Shaping a nanobody against the AhpD core

A tryptophan, the largest of the amino acids, sits on a helix of the alkylhydroperoxidase AhpD core. It belongs to a site built from helices and loops, where aromatic side chains mix with acidic and basic ones.

The target sequence is: MSTEPNTTDTAATRNPEEPPRLDWTEPAPDLYKAMVRLDRVAREGVDPVLLELVKIRASQLNRCAFCLDMHSKDALAAGESVERIVQLSAWQESRHFYTAKEIAALELTEAVTVLTDGFVPDEVYARARAAFDETELARLVGAIIVINAWNRFGVTFRLTPGHYTPGQYQHAH

The starting nanobody is: DVQLQESGGGLVQAGGSLRLSCAASGSISNLNVMGWWRQAPGKEREFVARITYFGARFLADSVKGRFTISIDSAENTLALQMNRLKPEDTAVYYCFADLDKEYWGQGTQVTVSS

The two are predicted to dock like this:
């Protein structure tokens, strides 16, 4: 019986990777290093499991494939379930996958990310304020802003997804 | 302070391969960037490849498709796989890290004979 391996494999061949437009971190290293420092500061004092959900959701909304590659892999490496990751784009219908605190953070993430589609409504802010103390809330908003900034660099310069390896960097305790 | 130690340089025929390694003697938890630069005799040091805080990989146009940069997280080492080497790749290759400040290795010679 003839097998299909001897036919052309055009249908089995993945599309070629696109190169990035620019290594933006090289011509403006001070800007890049400031972004890295802000990233490290913004995640302090907020639950890292919750932050990965926030980063994935923001990256979905901004359609940053490079950031989705990174944060989905980091979440899985930290023990996050595939179900919780996949359901994030439909969290409004999948609330039982998340805690109330996580839902408040996801609502805030959507409002801050798609800012001009309703700004940050009072009820979204009130639920966030109920779930997070003042310091946590300031840090959470900071982390949302930071992931949005990374998303914009990634999309603008077309950073190539697919090559991220979790655990490349570790924080000092 | 962090010290960077390169290894894996040598003499190779055109078309051949080499793998360079760079071991860091200390914490790289504050890593902004690590990478490889090279300097041929009589020329300025030039960028080869780098890997960023987020694991984004960038290569110079002259080595794209031939060189690959990676980090071995278990060994705290940076690697440069160099395939289809050309005589114009002949240079001293330096490991570079930007952590709390800039660190450079001593360099390893790569010689590609025609």
């Amino acid at each position: 019986m003839s097998t299909e391996p001897n036919t052309t494999d055009t249908a089995a061949t993945r599309n070629p990777e696109e190169p990035p437009r620019l290594d933006w971190t090289e011509p403006a290293p001070d800007l890049y290093k400031a972004m890295v420092r802000l990233d490290r500061v913004a995640r302090e004092g907020v639950d890292p499991v919750l932050l990965e959900l926030v980063k994935i959701r923001a990256s979905q909304l901004n359609r940053c494939a490079f950031c989705l590659d990174m944060h989905s892999k980091d979440a899985l490496a930290a023990g996050e379930s595939v179900e919780r990751i996949v359901q994030l784009s439909a969290w409004q219908e999948s609330r039982h996958f998340y805690t109330a605190k996580e839902i408040a953070a996801l609502e805030l993430t959507e409002a801050v990310t798609v800012l001009t589609d309703g700004f940050v409504p009072d009820e979204v802010y009130a639920r966030a304020r109920a779930a997070f103390d003042e310091t946590e809330l300031a840090r959470l908003v900071g982390a949302i802003i930071v992931i949005n900034a990374w998303n914009r660099f990634g999309v603008t310069f077309r950073l190539t997804p697919g090559h991220y390896t979790p655990g490349q960097y570790q924080h000092a305790h | 302070d962090v010290q960077l130690q390169e290894s894996g340089g040598g003499l190779v025929q055109a078309g051949g391969s080499l793998r360079l390694s760079c071991a860091a003697s200390g914490s790289i938890s504050n890593l902004n960037v690590m990478g490889w630069w090279r300097q041929a005799p009589g020329k300025e040091r030039e960028f080869v490849a780098r890997i960023t805080y987020f694991g984004a990989r960038f290569l110079a146009d002259s080595v794209k498709g031939r060189f690959t940069i990676s980090i071995d997280s278990a060994e705290n080492t940076l690697a440069l796989q160099m395939n289809r080497l050309k005589p114009e790749d002949t240079a001293v290759y330096y490991c570079f890290a930007d952590l709390d400040k800039e660190y450079w290795g001593q360099g390893t010679q790569v010689t590609v004979s025609s």

Every structure and outcome here comes from a computational prediction of the interface, and none has been confirmed by experiment. Residues are numbered sequentially along each chain, not by an antibody scheme, which makes the target's tryptophan W150. Each step makes substitutions in the parent sequence, the best nanobody so far. At the outset, the parent has no reliable placement on the target.

The first step makes Y53I and G55D in CDR2, the second of the nanobody's three binding loops, and ranks worse. It trades a ring for a branched side chain and a flexible glycine for an acid. Neither version docks convincingly, so contacts cannot explain the drop.

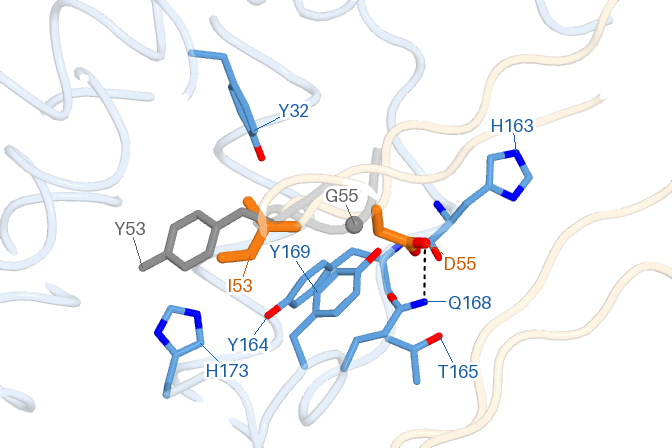
Y53I and G55D, with old side chains in gray, new ones in orange, and target residues including Y32, Y164 and Y169 in blue. In every panel, a dashed line is a polar contact in that particular model; only those that persist from model to model count as bonds in the text.

N32F in CDR1 with F58K in CDR2 leaves the ranking about the same. One loop gains a ring and the other exchanges one for a positive charge, but the placement stays uncertain and the parent is kept.

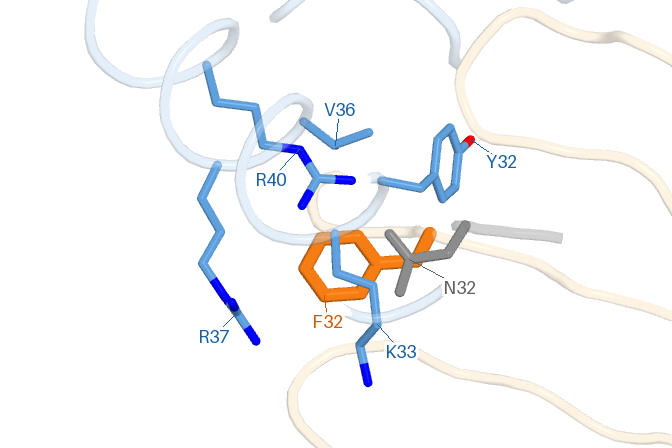
N32F with target residues Y32, K33, V36, R37 and R40.

Together, L31M, T52V and Y53R are expected to hurt. They remove a hydroxyl at 52 and put a charge at 53, again with no dependable structure to interpret.

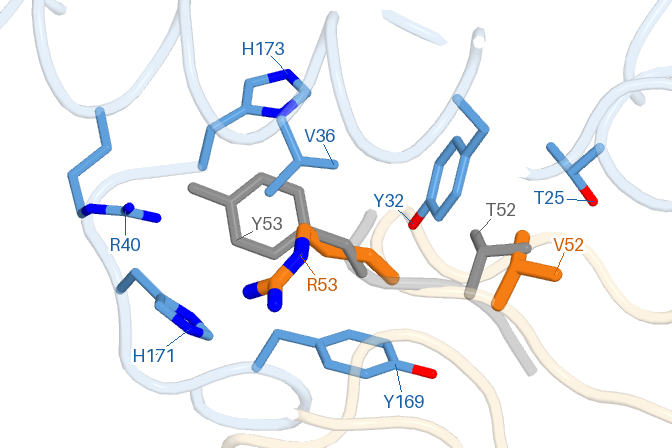
Y53R and T52V with target residues including T25, Y32 and Y169.

The pair T52W and F54Y gives a poorer predicted binder. Both add bulk to CDR2, though the complex is too uncertain to say whether crowding is responsible.

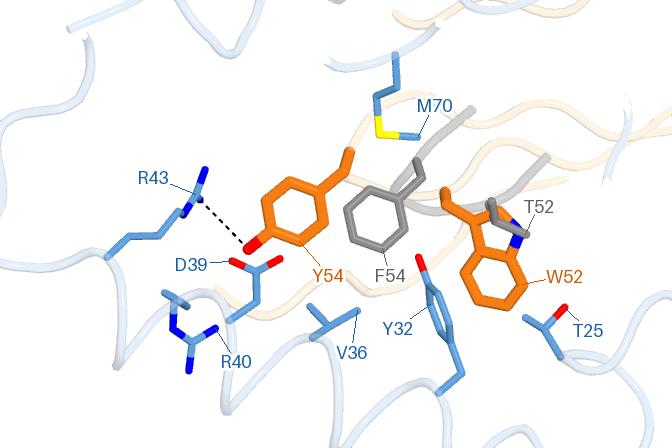
F54Y and T52W with target residues including Y32, V36 and M70.

Combining Y53F, F54Y and D98L is computed to be unfavorable. A hydroxyl moves between neighboring rings and CDR3 loses an acid. No trustworthy contacts emerge, and the starting nanobody remains the parent sequence.

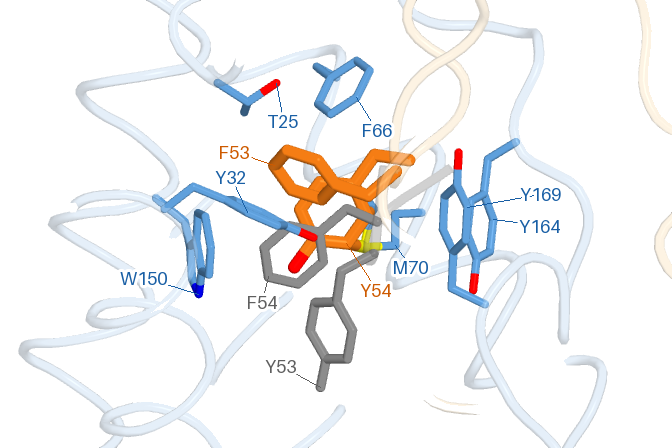
Y53F and F54Y with target residues including F66, M70 and W150.

V33Y, alone in CDR1, ranks better and is carried forward. The nanobody now takes up a defined position, with its new tyrosine against the target's Y32. A ring reaches farther and offers a broader face than valine, which plausibly helps settle the loop on this helix.

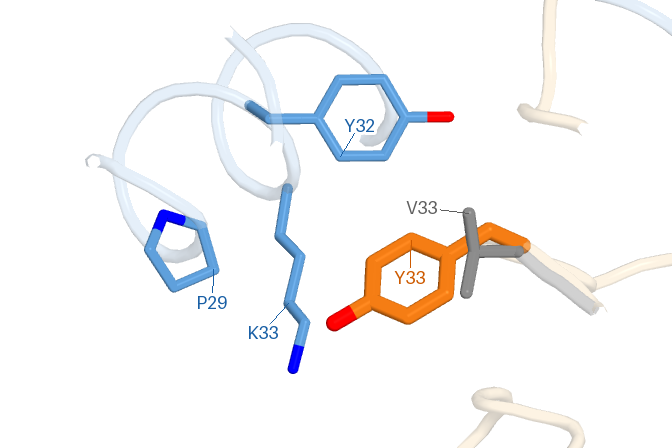
V33Y with target residues P29, Y32 and K33.

With N32A, T52I and L99I, the modelled interaction gets stronger, and all three join the parent sequence. The binder's A32 keeps a backbone hydrogen bond to target Y32 and adds one to Y169, while its packing spreads from K33 to Y32 and V36. In CDR3, where L99 had no consistent partner, I99 lies against target V36 and R37 and makes a backbone hydrogen bond to R37. I52, by contrast, only grazes the target, giving up threonine's packing on Y32 and backbone bond to Y169.

The whole nanobody also shifts, losing backbone bonds to target R40 and a salt bridge between its own R50 and target D23. A closer nonpolar fit along the helix may outweigh those losses, but no single substitution can take the credit.

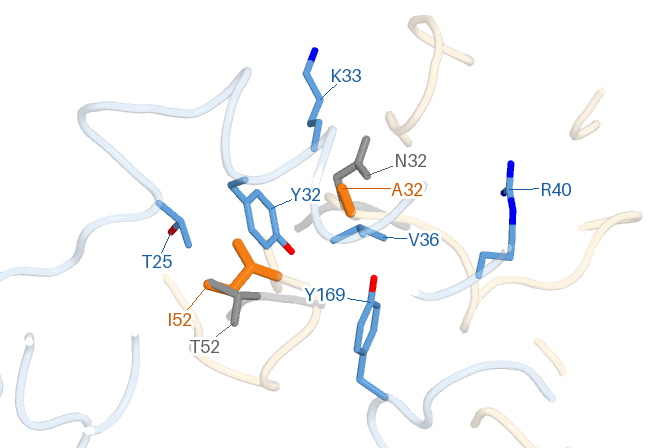
N32A and T52I with target residues including Y32, K33, V36 and Y169.

F54R with R57Y ranks far worse. In the parent, F54 nestles among the target's W24, F66, M70 and W150, and the binder's R57 hydrogen-bonds to target Q168. The variant can no longer be placed reliably. Putting a charge into that hydrophobic pocket is the likely cause, although R57Y may contribute.

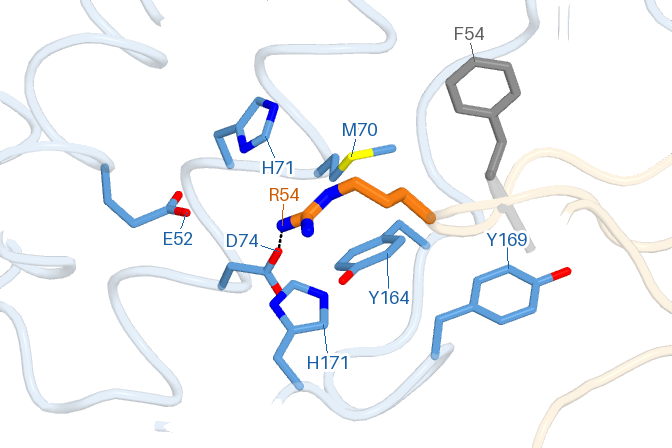
F54R with target residues including M70, H71, D74 and Y169.

N30D and F58Y together are expected to help, and both are kept. Binder position 30 still rests on target R40, but its hydrogen bond to R43 becomes a salt bridge. Where F58 only brushed target D23 and E26, Y58 packs against them and hydrogen-bonds to D23. Each change suits its surroundings, an acid beside arginines and a hydroxyl beside acids, though their shares of the gain are unknown.

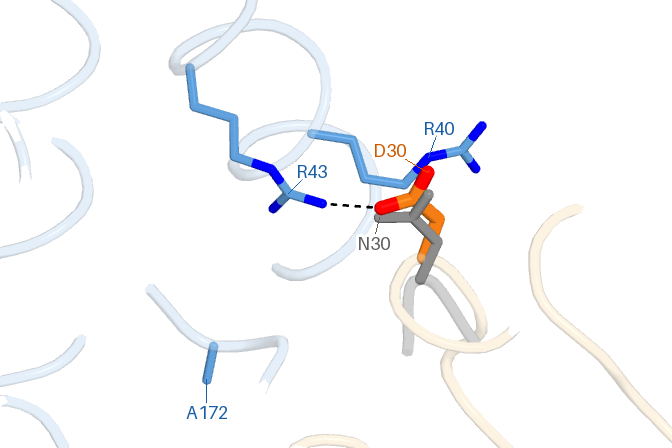
N30D with target residues R40, R43 and A172.

S29H plus G55S makes a far poorer predicted binder, with no settled position on the target. The parent's S29 lies against target H171, and its G55 lightly touches target Y169. Histidine may be too large, or the loop may need glycine's flexibility next to F54; these modest contacts do not settle the matter.

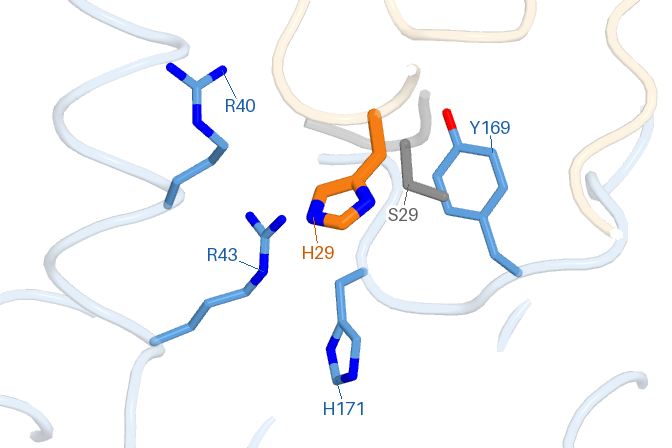
S29H with target residues R40, R43, Y169 and H171.

Under D30N, Y53W and Y58F, the modelled interaction gets weaker. The two reversions give up the salt bridge to target R43 and the hydrogen bond to D23. W53 retains most of tyrosine's packing but not its hydrogen bonds to target D39 and R43. Undoing an earlier gain could account for the result, despite a new salt bridge from binder D100 to target R37, so tryptophan's own effect is unclear.

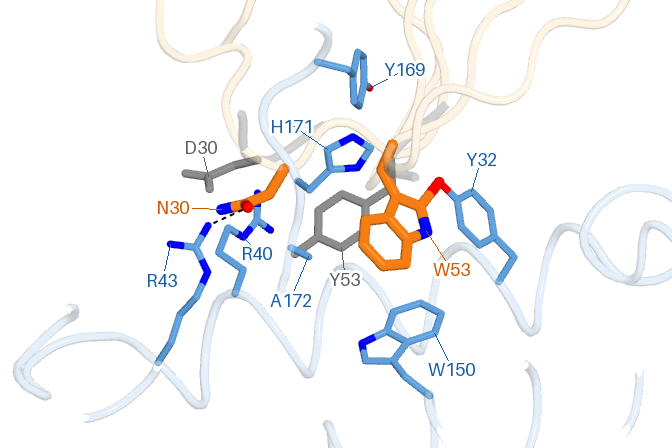
Y53W and D30N with target residues including Y32, R40, R43 and W150.

The combination of I52T, Y53F and D98A is computed to be strongly unfavorable. T52 and F53 each gain a backbone hydrogen bond to target Y169, while F53 lacks the hydroxyl that reached D39 and R43. A98 loses aspartate's packing and salt bridge with target K33. The salt bridge from binder R50 to target E26 also goes, as does the backbone bond from binder I99 to target R37. Lost charge pairing is a reasonable suspect, though this step does not isolate it.

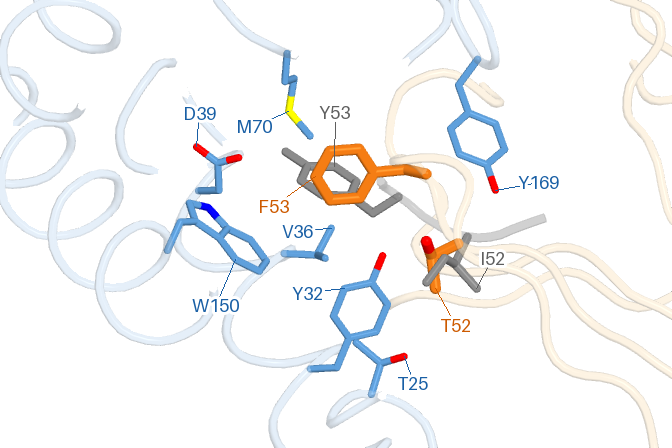
Y53F and I52T with target residues including Y32, D39, W150 and Y169.

Y53I with A56M yields a better predicted binder, which becomes the parent sequence. I53 keeps the backbone hydrogen bond to target Y32 and the packing on Y32, V36 and W150, but drops tyrosine's contacts with D39, R43, Y169 and H171. M56 just reaches target D23, where alanine had no lasting contact. Isoleucine suits the nonpolar patch, yet the contacts do not explain the gain. Y53I also appeared in the first step, which ranked worse, so a substitution from a losing combination can be worth revisiting in another background.

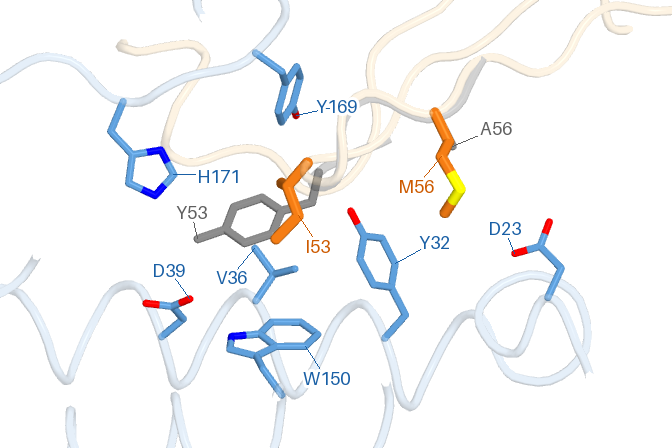
Y53I and A56M with target residues including D23, Y32, V36 and W150.

On its own, F54N is expected to hurt badly. Of the target pocket formed by W24, F66, M70 and W150, asparagine touches only F66. It gains a backbone hydrogen bond to target Y32, but the binder's A32 and I53 lose theirs, and I53 comes away from W150. A small polar side chain apparently leaves the pocket underfilled and unsettles its neighbors.

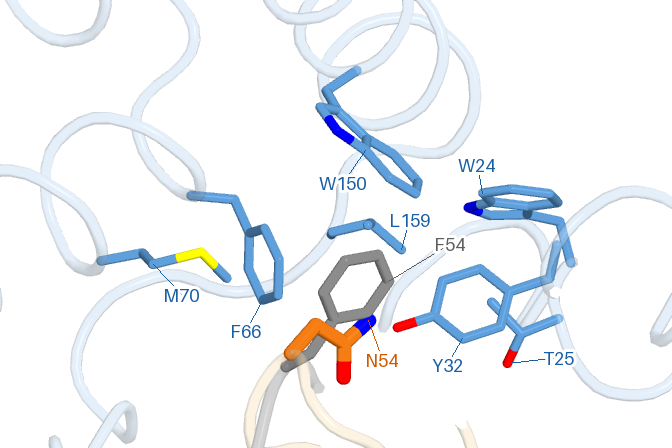
F54N with target residues including W24, F66, M70 and W150.

L31S, Y58W and D100Y together rank far worse. L31 and D100 had only glancing contacts, whereas S31 makes a backbone hydrogen bond to target Y169, and Y100 leans on target R37 and hydrogen-bonds to R40. However, W58 loses the hydrogen bond to target D23 and the packing on E26, and the binder's I99 lets go of R37. The new contacts seem to be worth less than those that disappear.

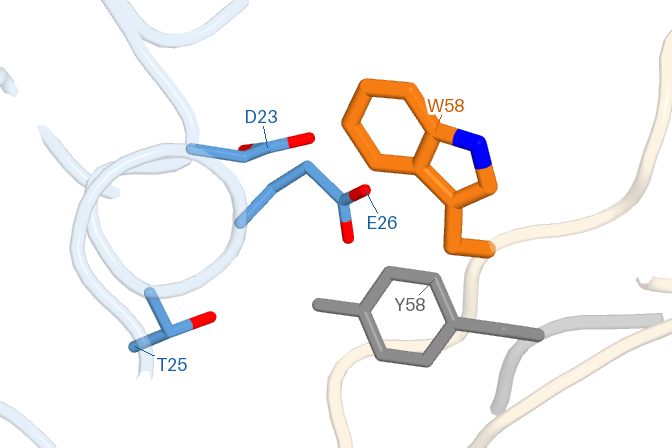
Y58W with target residues D23, T25 and E26.

The best design overall carries N30D, N32A, V33Y, T52I, Y53I, A56M, F58Y and L99I. It ranks far better than the start, and its interface is predicted with confidence.

Its sequence is: DVQLQESGGGLVQAGGSLRLSCAASGSISDLAYMGWWRQAPGKEREFVARIIIFGMRYLADSVKGRFTISIDSAENTLALQMNRLKPEDTAVYYCFADIDKEYWGQGTQVTVSS

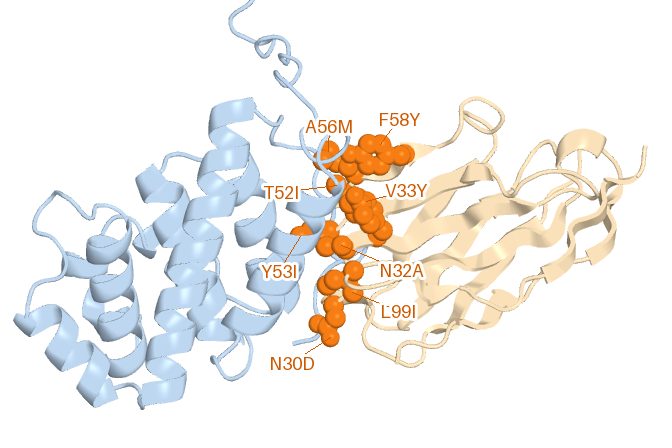
The final complex, with the target in pale blue, the binder in pale orange, and side chains that differ from the start as orange spheres.

Against this target, the predictions favor a hydrophobic center with matched polar groups around it. The binder's F54 fills the pocket of target W24, F66, M70 and W150, while I53 covers target Y32, V36 and W150. Beside them, I51 and I52 rest on target Y169 and Y32, respectively. Along the target helix from Y32 to R37, the favored binder residues are a tyrosine at 33, the only gain traced to a single substitution, a small alanine at 32 and a branched isoleucine at 99.

Around that center, the predictions favor acids at binder positions 30 and 98 facing target R43 and K33, an arginine at 50 facing E26, and a tyrosine at 58 offering its hydroxyl to D23. They argue most clearly against a small polar residue at 54, and probably against a charge there. Combinations that enlarge positions 29 and 55, remove the acid at 98 or the hydroxyl at 58, or loosen the hold of I99 on target R37 also rank worse, even when they add hydrogen bonds elsewhere.